User: How does a small protein grip a site that mixes greasy side chains, acidic groups and exposed loop backbone? The target is a bacterial cysteine-rich CPCC domain-containing protein, and the binder is an 89-residue minibinder.

Target: MIRRILQWLGIRKEFGWYQPEDPTPREQCPCCDYISLAERNRYLICPICFWEDEGQDLHAPDEYSGPNHMSLREGRENFLAFGACSRDMLEHVLLPEDRGDYRYIKRSLDSQCEDEKNR

Starting binder: QPAIVIAADTAEEIKAGLTEALPDTPVSVVEDPYDDPDDPEVKNAKRLRVLVRDKKTNLPFMPAIEIIAPDFNIVLRRDGSFLLRFLPQ

Computed backbone of the complex, before any changes:
């Protein structure tokens, strides 16, 4: 508690507007598979699907993500179904016609676990 | 260049101020619950997530904006998102 209070006060004193030194997308969002993040595991918000990246990835898809209020599996299914990590984010995401400047590299949940175990 | 200043008393006024200050710039503002399990004295806190995009590239960026909100505890993230906590009265 004392450490978090001191961090909180320090954050208020040091926080102005800031951003990654290089904001260029170079990392894959674990929810939508677009190369849309500047860094992983930094709580950056994916501009494609609005997933907040706390560091989860396909090796543990059923762990609950507090910032996103769902598991990664749920977020991925939602994106495939209607184009956002959740329905509440639909008005905030990029429509398919606006995604052309982002690379897309599809990955699959099912092959990650079963193939390694059986092969 | 001087920062755009937004003075606000509520989360709704912060959302409106950001939209007004950046009328030609896509801005996403999302409010959701925030509970800090490591700080049980913070209750009914809300999180205000903000994503500002360049109109041409859709890449995230951070404009020069100052928010004056004396009743909020603001945590700025690296991509320009905000975390607001309403302290209970």
């Amino acid at each position: 508690m004392i450490r978090r209070i001191l961090q909180w006060l320090g954050i208020r004193k040091e926080f102005g507007w800031y951003q990654p030194e290089d904001p260029t997308p170079r990392e894959q969002c674990p929810c939508c598979d677009y190369i849309s993040l500047a860094e992983r595991n930094r709580y950056l918000i994916c501009p494609i699907c609005f997933w907040e990246d706390e560091g989860q990835d396909l090796h543990a898809p059923d762990e609950y993500s507090g910032p996103n209020h769902m598991s990664l599996r749920e977020g991925r299914e939602n994106f495939l179904a209607f184009g956002a990590c959740s329905r509440d984010m639909l008005e905030h995401v990029l429509l398919p016609e606006d995604r052309g400047d982002y690379r897309y590299i599809k990955r699959s949940l099912d092959s990650q676990c079963e193939d390694e175990k059986n092969r | 260049q001087p920062a755009i200043v937004i003075a606000a008393d509520t989360a709704e006024e912060i959302k409106a101020g950001l939209t007004e200050a950046l009328p030609d710039t896509p801005v996403s503002v999302v409010e959701d619950p925030y509970d800090d399990p490591d700080d049980p004295e913070v209750k009914n806190a809300k999180r205000l997530r903000v994503l500002v995009r360049d109109k041409k590239t859709n890449l995230p960026f951070m404009p020069a904006i100052e928010i004056i909100a004396p009743d909020f505890n603001i945590v700025l993230r690296r991509d320009g998102s905000f975390l607001l906590r309403f302290l209970p009265q």

Advisor: It has to cover the nonpolar surface while giving polar groups partners in place of water. Every structure and binding effect here is a computed estimate, untested by experiment.

Initially, binder S28, V30 and L51 surround target F50, while binder R47 and R49 form salt bridges with target E52. The binder loop from R53 to P60 meets target P47, L94 and Y102, and binder M62, I65, I67 and F82 cover target W17. Each round is compared with the baseline, the best design so far.

User: Choose one label for N to Y at position 73: beneficial, detrimental, or neutral.

Advisor: Neutral, by prediction. Neither side chain at this strand position holds a steady target contact. The binder shifts and its I65 leaves target W17, with no apparent net cost. The baseline stays.

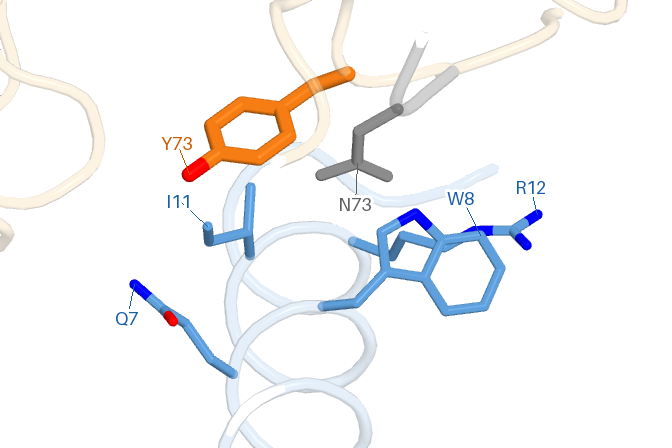
N to Y at position 73, with the old side chain gray, the new one orange, and target Q7, W8, I11 and R12 blue. These views use one predicted model apiece and draw its polar contacts as dashes; only those that persist from model to model count as bonds in the text.

User: Is N to G at position 58, with R to P at position 78, deleterious to binding?

Advisor: No, it is predicted to be neutral, and is not kept. Binder loop residue N58 rests on target L94 and makes a backbone hydrogen bond to target Y102, which glycine only grazes. Proline gives up faint strand contacts with target Y18 and R42. The shifted binder gains a backbone hydrogen bond from its I65 to target F15, which may compensate.

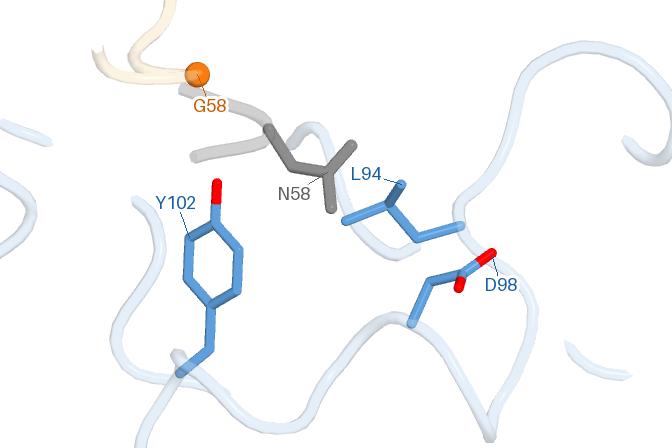
N to G at position 58, with target L94, D98 and Y102.

User: If built, would a variant with I to V at position 65 and D to L at position 79 beat the baseline?

Advisor: Probably not; it is expected to fall short. Binder I65 lies against target W17, and the binder's loop residue D79 brushes target Y43 and L44. The variant has no reliable placement, so its contacts are unknown and neither substitution can be singled out.

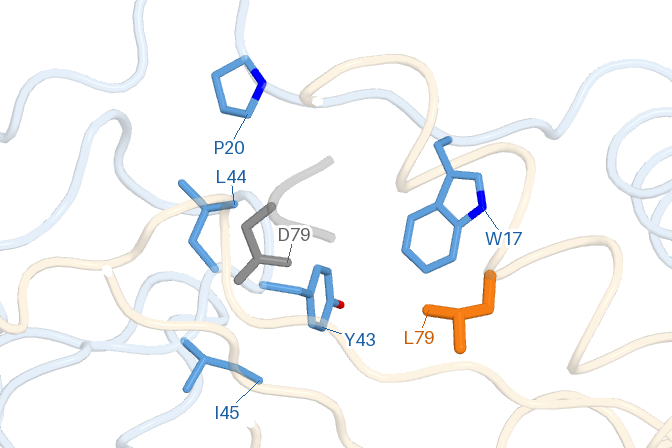
D to L at position 79, overlaid on the earlier pose, with target W17, Y43 and L44.

User: Which label fits L to F at position 51 plus L to K at position 76?

Advisor: Detrimental, in the model. Binder strand residues L51 and L76 meet the target at P47 and F50, and at F15, respectively. No convincing complex emerges afterward. A rigid ring may crowd the space leucine fills at 51, though the pair leaves that unproven.

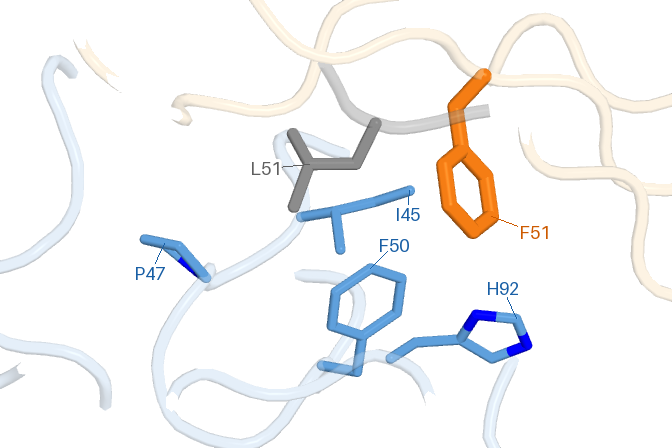
L to F at position 51, with target I45, P47, F50 and H92.

User: Is R to H at position 47, with L to F at position 51, deleterious?

Advisor: Yes, severely so by prediction, leaving no dependable pose. Binder strand residue R47 pairs with target E52 and hydrogen-bonds to the backbone of target P67. Histidine, shorter and mostly uncharged, probably cannot do both. Phenylalanine at 51 is again a suspect, but is not isolated.

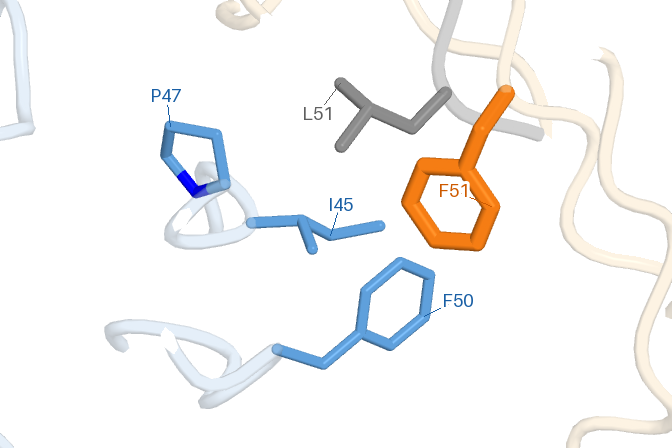
L to F at position 51, overlaid on the earlier pose, with target I45, P47 and F50.

User: Would F to W at position 61, with E to L at position 66, outdo the baseline?

Advisor: Probably not; they are modelled as even. Neither original residue steadily touches the target. The loop tryptophan just reaches target Q19, and the strand leucine finds no partner. Binder R49 gains contacts with target F50 and P67 as the pose shifts, but the baseline stands.

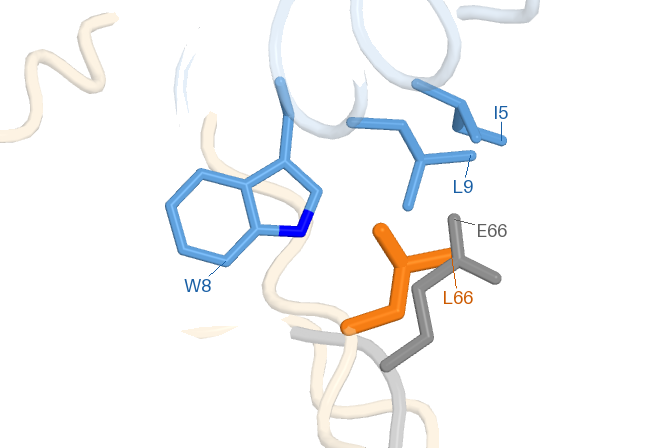
E to L at position 66, with the old binder overlaid on the new pose, and target I5, W8 and L9.

User: How would you label R to Y at position 53 plus K to L at position 56?

Advisor: Detrimental, as computed, with the binding geometry unresolved. In this binder loop, R53 hydrogen-bonds to the backbone of target P47 and H92 and leans on target L94, while K56 has no steady partner. Losing arginine's multiple hydrogen-bond donors is the likelier cause, although both substitutions could contribute.

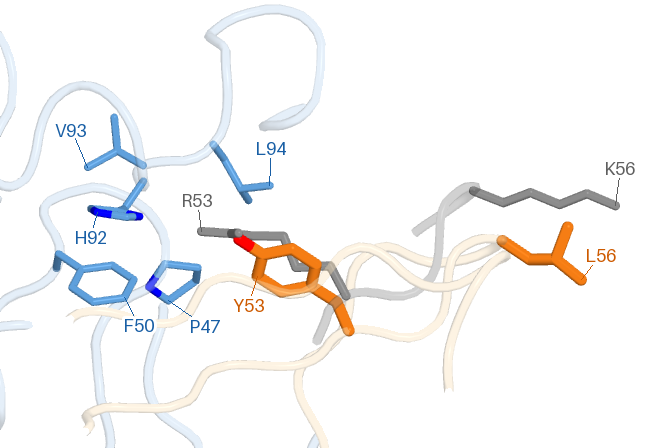
R to Y at position 53 and K to L at position 56, with target P47, H92 and L94.

User: Does P to I at position 60 harm binding?

Advisor: Yes, it is predicted to be deleterious. Binder P60 sits against target P47, and the isoleucine variant cannot be placed with confidence. Proline restricts the backbone, so it may shape this loop as well as supply a compact nonpolar contact.

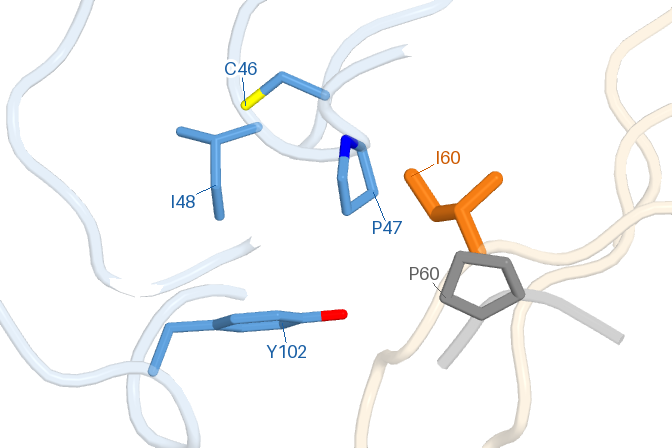
P to I at position 60, overlaid on the earlier pose, with target C46, P47, I48 and Y102.

User: Assuming V to E at position 29 were built, would it win?

Advisor: Probably not; it is expected to fall far short, with no credible bound arrangement. Binder V29 only skims target H92, so direct contacts explain little. A charge here might disturb the strand that presents binder S28 and V30.

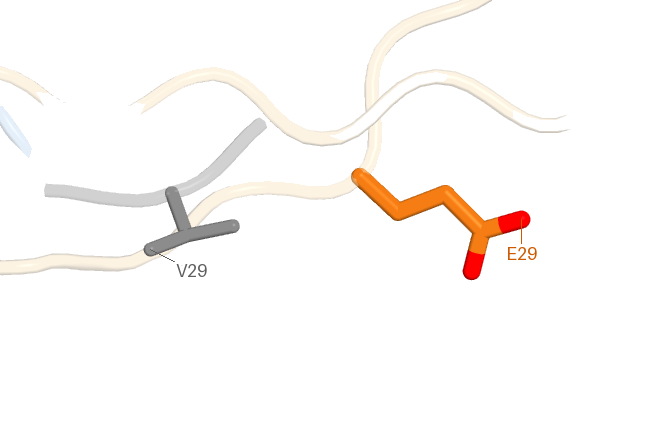
V to E at position 29, overlaid on the earlier pose, with no target residue near enough to draw.

User: Beneficial, detrimental, or neutral: V to I at position 50?

Advisor: Beneficial, by prediction. Valine on this binder strand has no lasting target contact, whereas isoleucine reaches target W17. One extra carbon plausibly closes a gap to the indole ring while retaining the branched shape that suits strands. This becomes the baseline.

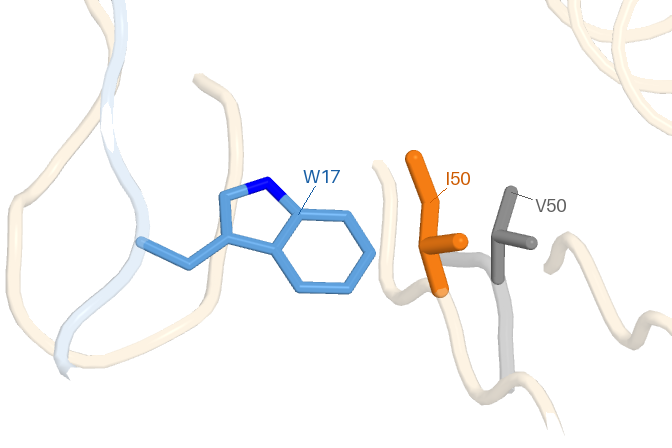
V to I at position 50, with target W17.

User: Is R to E at position 49, with I to V at position 50, deleterious?

Advisor: Yes, the computed loss is large, and no trustworthy pose remains. In the baseline, binder R49 lies on target I45 and binder I50 on target W17. Valine undoes the previous gain, and a negative charge near target E52 probably adds repulsion.

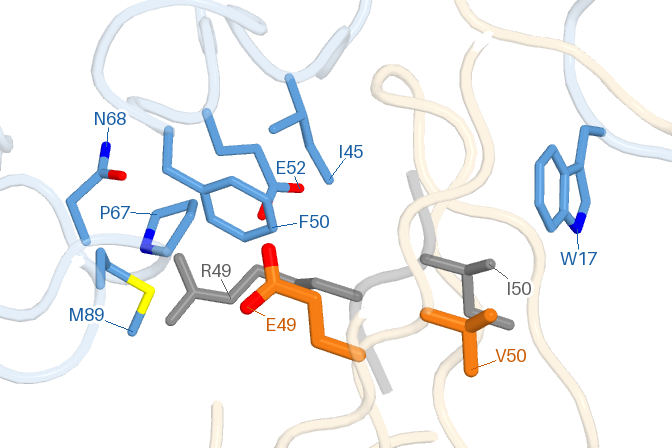
R to E at position 49 and I to V at position 50, overlaid on the earlier pose, with target W17, I45 and E52.

User: Would V to K at position 30, with R to W at position 53, beat the baseline?

Advisor: Probably not; it is predicted to trail badly, without a settled placement. Binder V30 nestles among target F50, M89 and H92, where lysine would likely bury a charge. Tryptophan at 53 is unlikely to reproduce both of arginine's bonds to the target backbone. Either could be responsible.

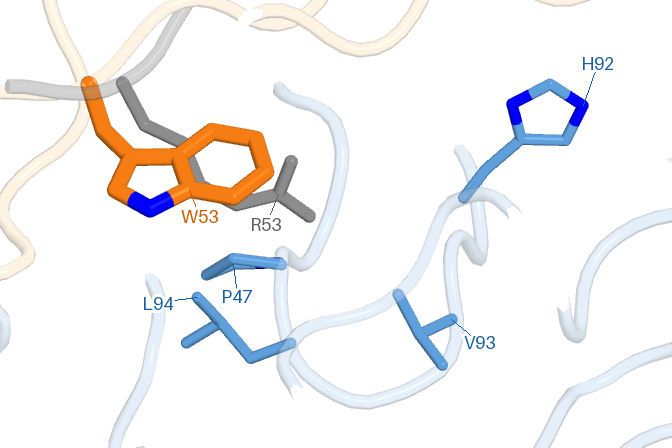
R to W at position 53, with target P47, H92, V93 and L94.

User: What label does E to Q at position 66 get?

Advisor: Neutral, as modelled, so it is set aside. In this baseline, binder E66 forms a salt bridge with target R12, which glutamine scarcely contacts. The pairing may be worth little because water competes for exposed charges.

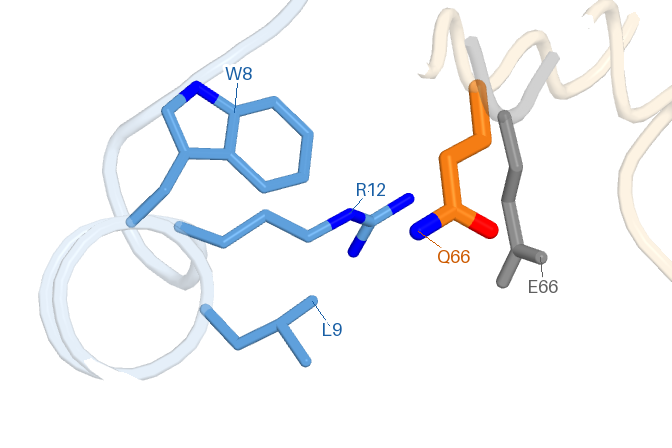
E to Q at position 66, with target W8, L9 and R12.

User: Is F to Y at position 61 deleterious?

Advisor: No, the prediction is neutral, and the baseline holds. Phenylalanine has no stable target contact, and tyrosine, like tryptophan earlier, merely brushes target Q19. The choice of ring seems unimportant here.

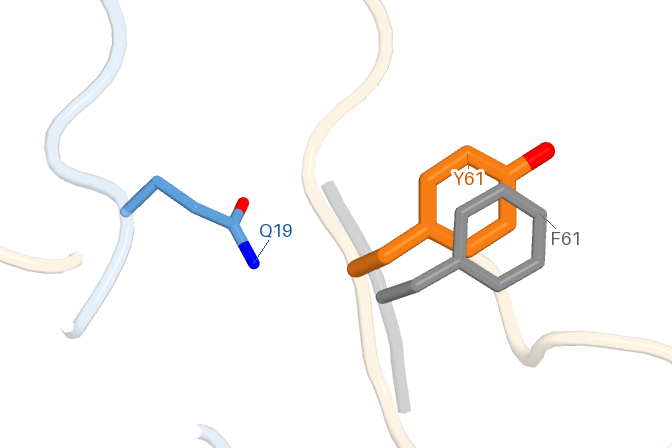
F to Y at position 61, with target Q19.

User: If built, would L to N at position 76 come out ahead?

Advisor: Probably not; a tie is expected, so leucine stays. Binder L76 covers target F15, G16 and W17, while asparagine only grazes the last two. The pose shifts, bringing binder P33 to target H69 and binder R49 to target F50, perhaps offsetting the lost packing.

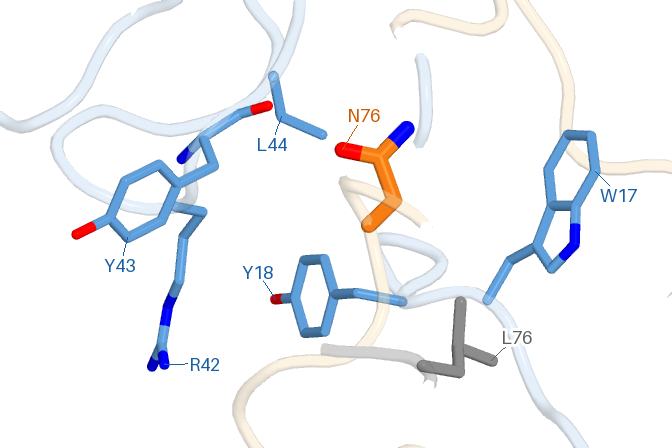
L to N at position 76, with the old binder overlaid on the new pose, and target W17, Y18 and Y43.

User: Choose a label for I to L at position 65.

Advisor: Neutral, by computation, and not carried forward. Both isomers rest on target W17, which seems to accept either shape. An added contact between binder F82 and target F15 brings no evident advantage.

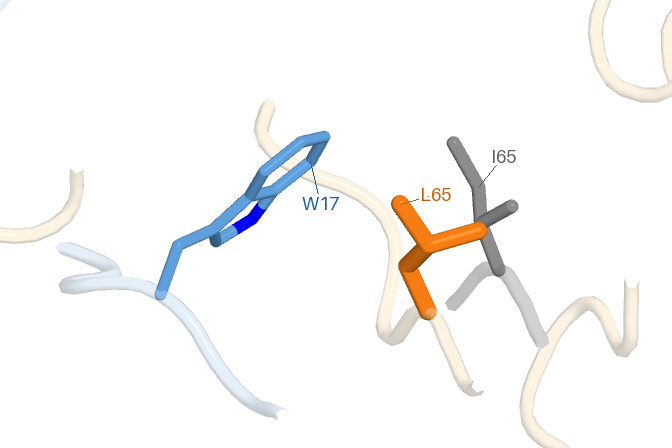
I to L at position 65, with target W17.

User: Is R to K at position 49, with I to S at position 74, deleterious?

Advisor: No; it is predicted to be advantageous, and both substitutions enter the baseline. Lysine keeps arginine's contact with target I45 and adds packing on target F50, a salt bridge to E52 and a hydrogen bond to the P67 backbone. Its slimmer charged tip may fit this spot better. Serine loses isoleucine's strand contact with target F15.

The binder also shifts: its D32 and D35 reach target H69, while its F82 leaves target W17. The credit therefore belongs to the pair.

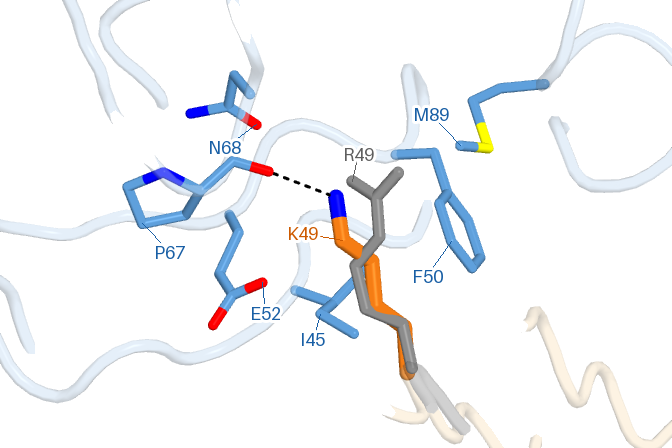
R to K at position 49, with target I45, F50, E52 and P67.

User: Would T to Y at position 57 bind better than that baseline?

Advisor: Probably not; it falls short in the model. Binder T57 lightly touches target D101 and Y102, and tyrosine holds neither. The pose moves, and binder R53 and N58 lose hydrogen bonds to the backbone of target P47 and D98, respectively. The bulky ring may be displacing its loop neighbours.

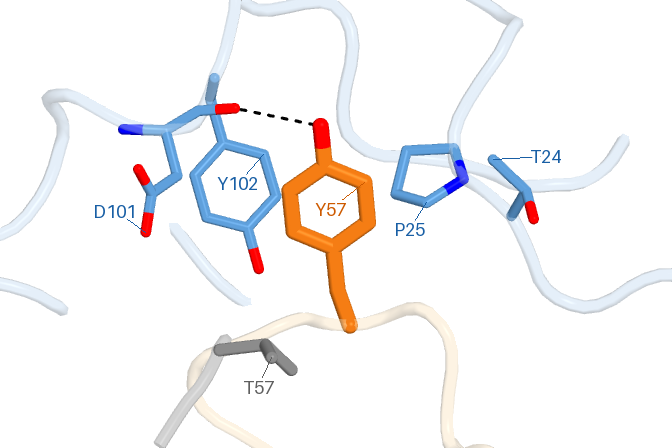
T to Y at position 57, with the old binder overlaid on the new pose, and target P25, D101 and Y102.

User: Which label suits L to R at position 76 plus D to G at position 79?

Advisor: Beneficial, by prediction, so this round sets a new baseline. Arginine gives up leucine's packing on target F15 without finding a steady partner. Aspartate grazes target Y43, and glycine also skims target Y18 and R42. Binder D35 and N58 lose hydrogen bonds, so the contacts do not explain the gain. Glycine might ease the turn between strands, but its effect is not isolated.

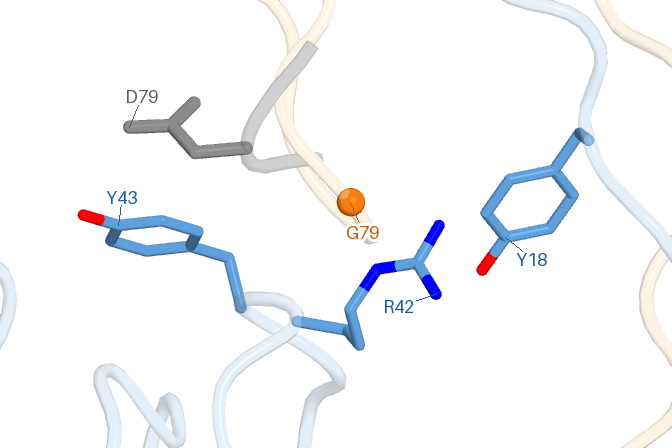
D to G at position 79, with the old binder overlaid on the new pose, and target Y18, R42 and Y43.

User: Which design is best overall?

Advisor: That baseline, which is predicted to bind far better than the start. It carries R to K at position 49, V to I at position 50, I to S at position 74, L to R at position 76 and D to G at position 79.

Final binder: QPAIVIAADTAEEIKAGLTEALPDTPVSVVEDPYDDPDDPEVKNAKRLKILVRDKKTNLPFMPAIEIIAPDFNSVRRRGGSFLLRFLPQ

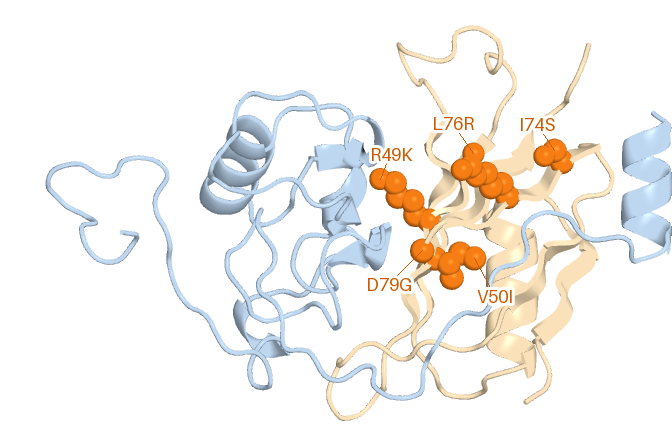
The whole final complex, with the target pale blue, the binder pale orange, and side chains that differ from the start as orange spheres.

User: What does this target want from a binder?

Advisor: The predictions favor compact, uncharged side chains around target F50, supplied by binder S28, V30 and L51. Beside them belong long, positive residues: binder R47 and K49 hydrogen-bond to the backbone of target P67, and K49 pairs with target E52. In the binder loop, they favor R53 for bonding to the target backbone, a small residue at 57, and P60 against target P47 and Y102.

Isoleucine is preferred to valine at 50, although in the final model it is binder R77 that engages target W17. Nearby, binder R78 and G80 meet target Y43. Binder K49 with S74, and R76 with G79, are supported only as pairs, while positions 61, 66 and 73 tolerate the substitutions tried.

The predictions argue against glutamate at 29, tyrosine at 57 and isoleucine at 60. Less certainly, because the evidence comes from paired substitutions, they disfavor a charge at 30, aromatic rings at 51 or 53, and losing the positive charge at 47 or 49.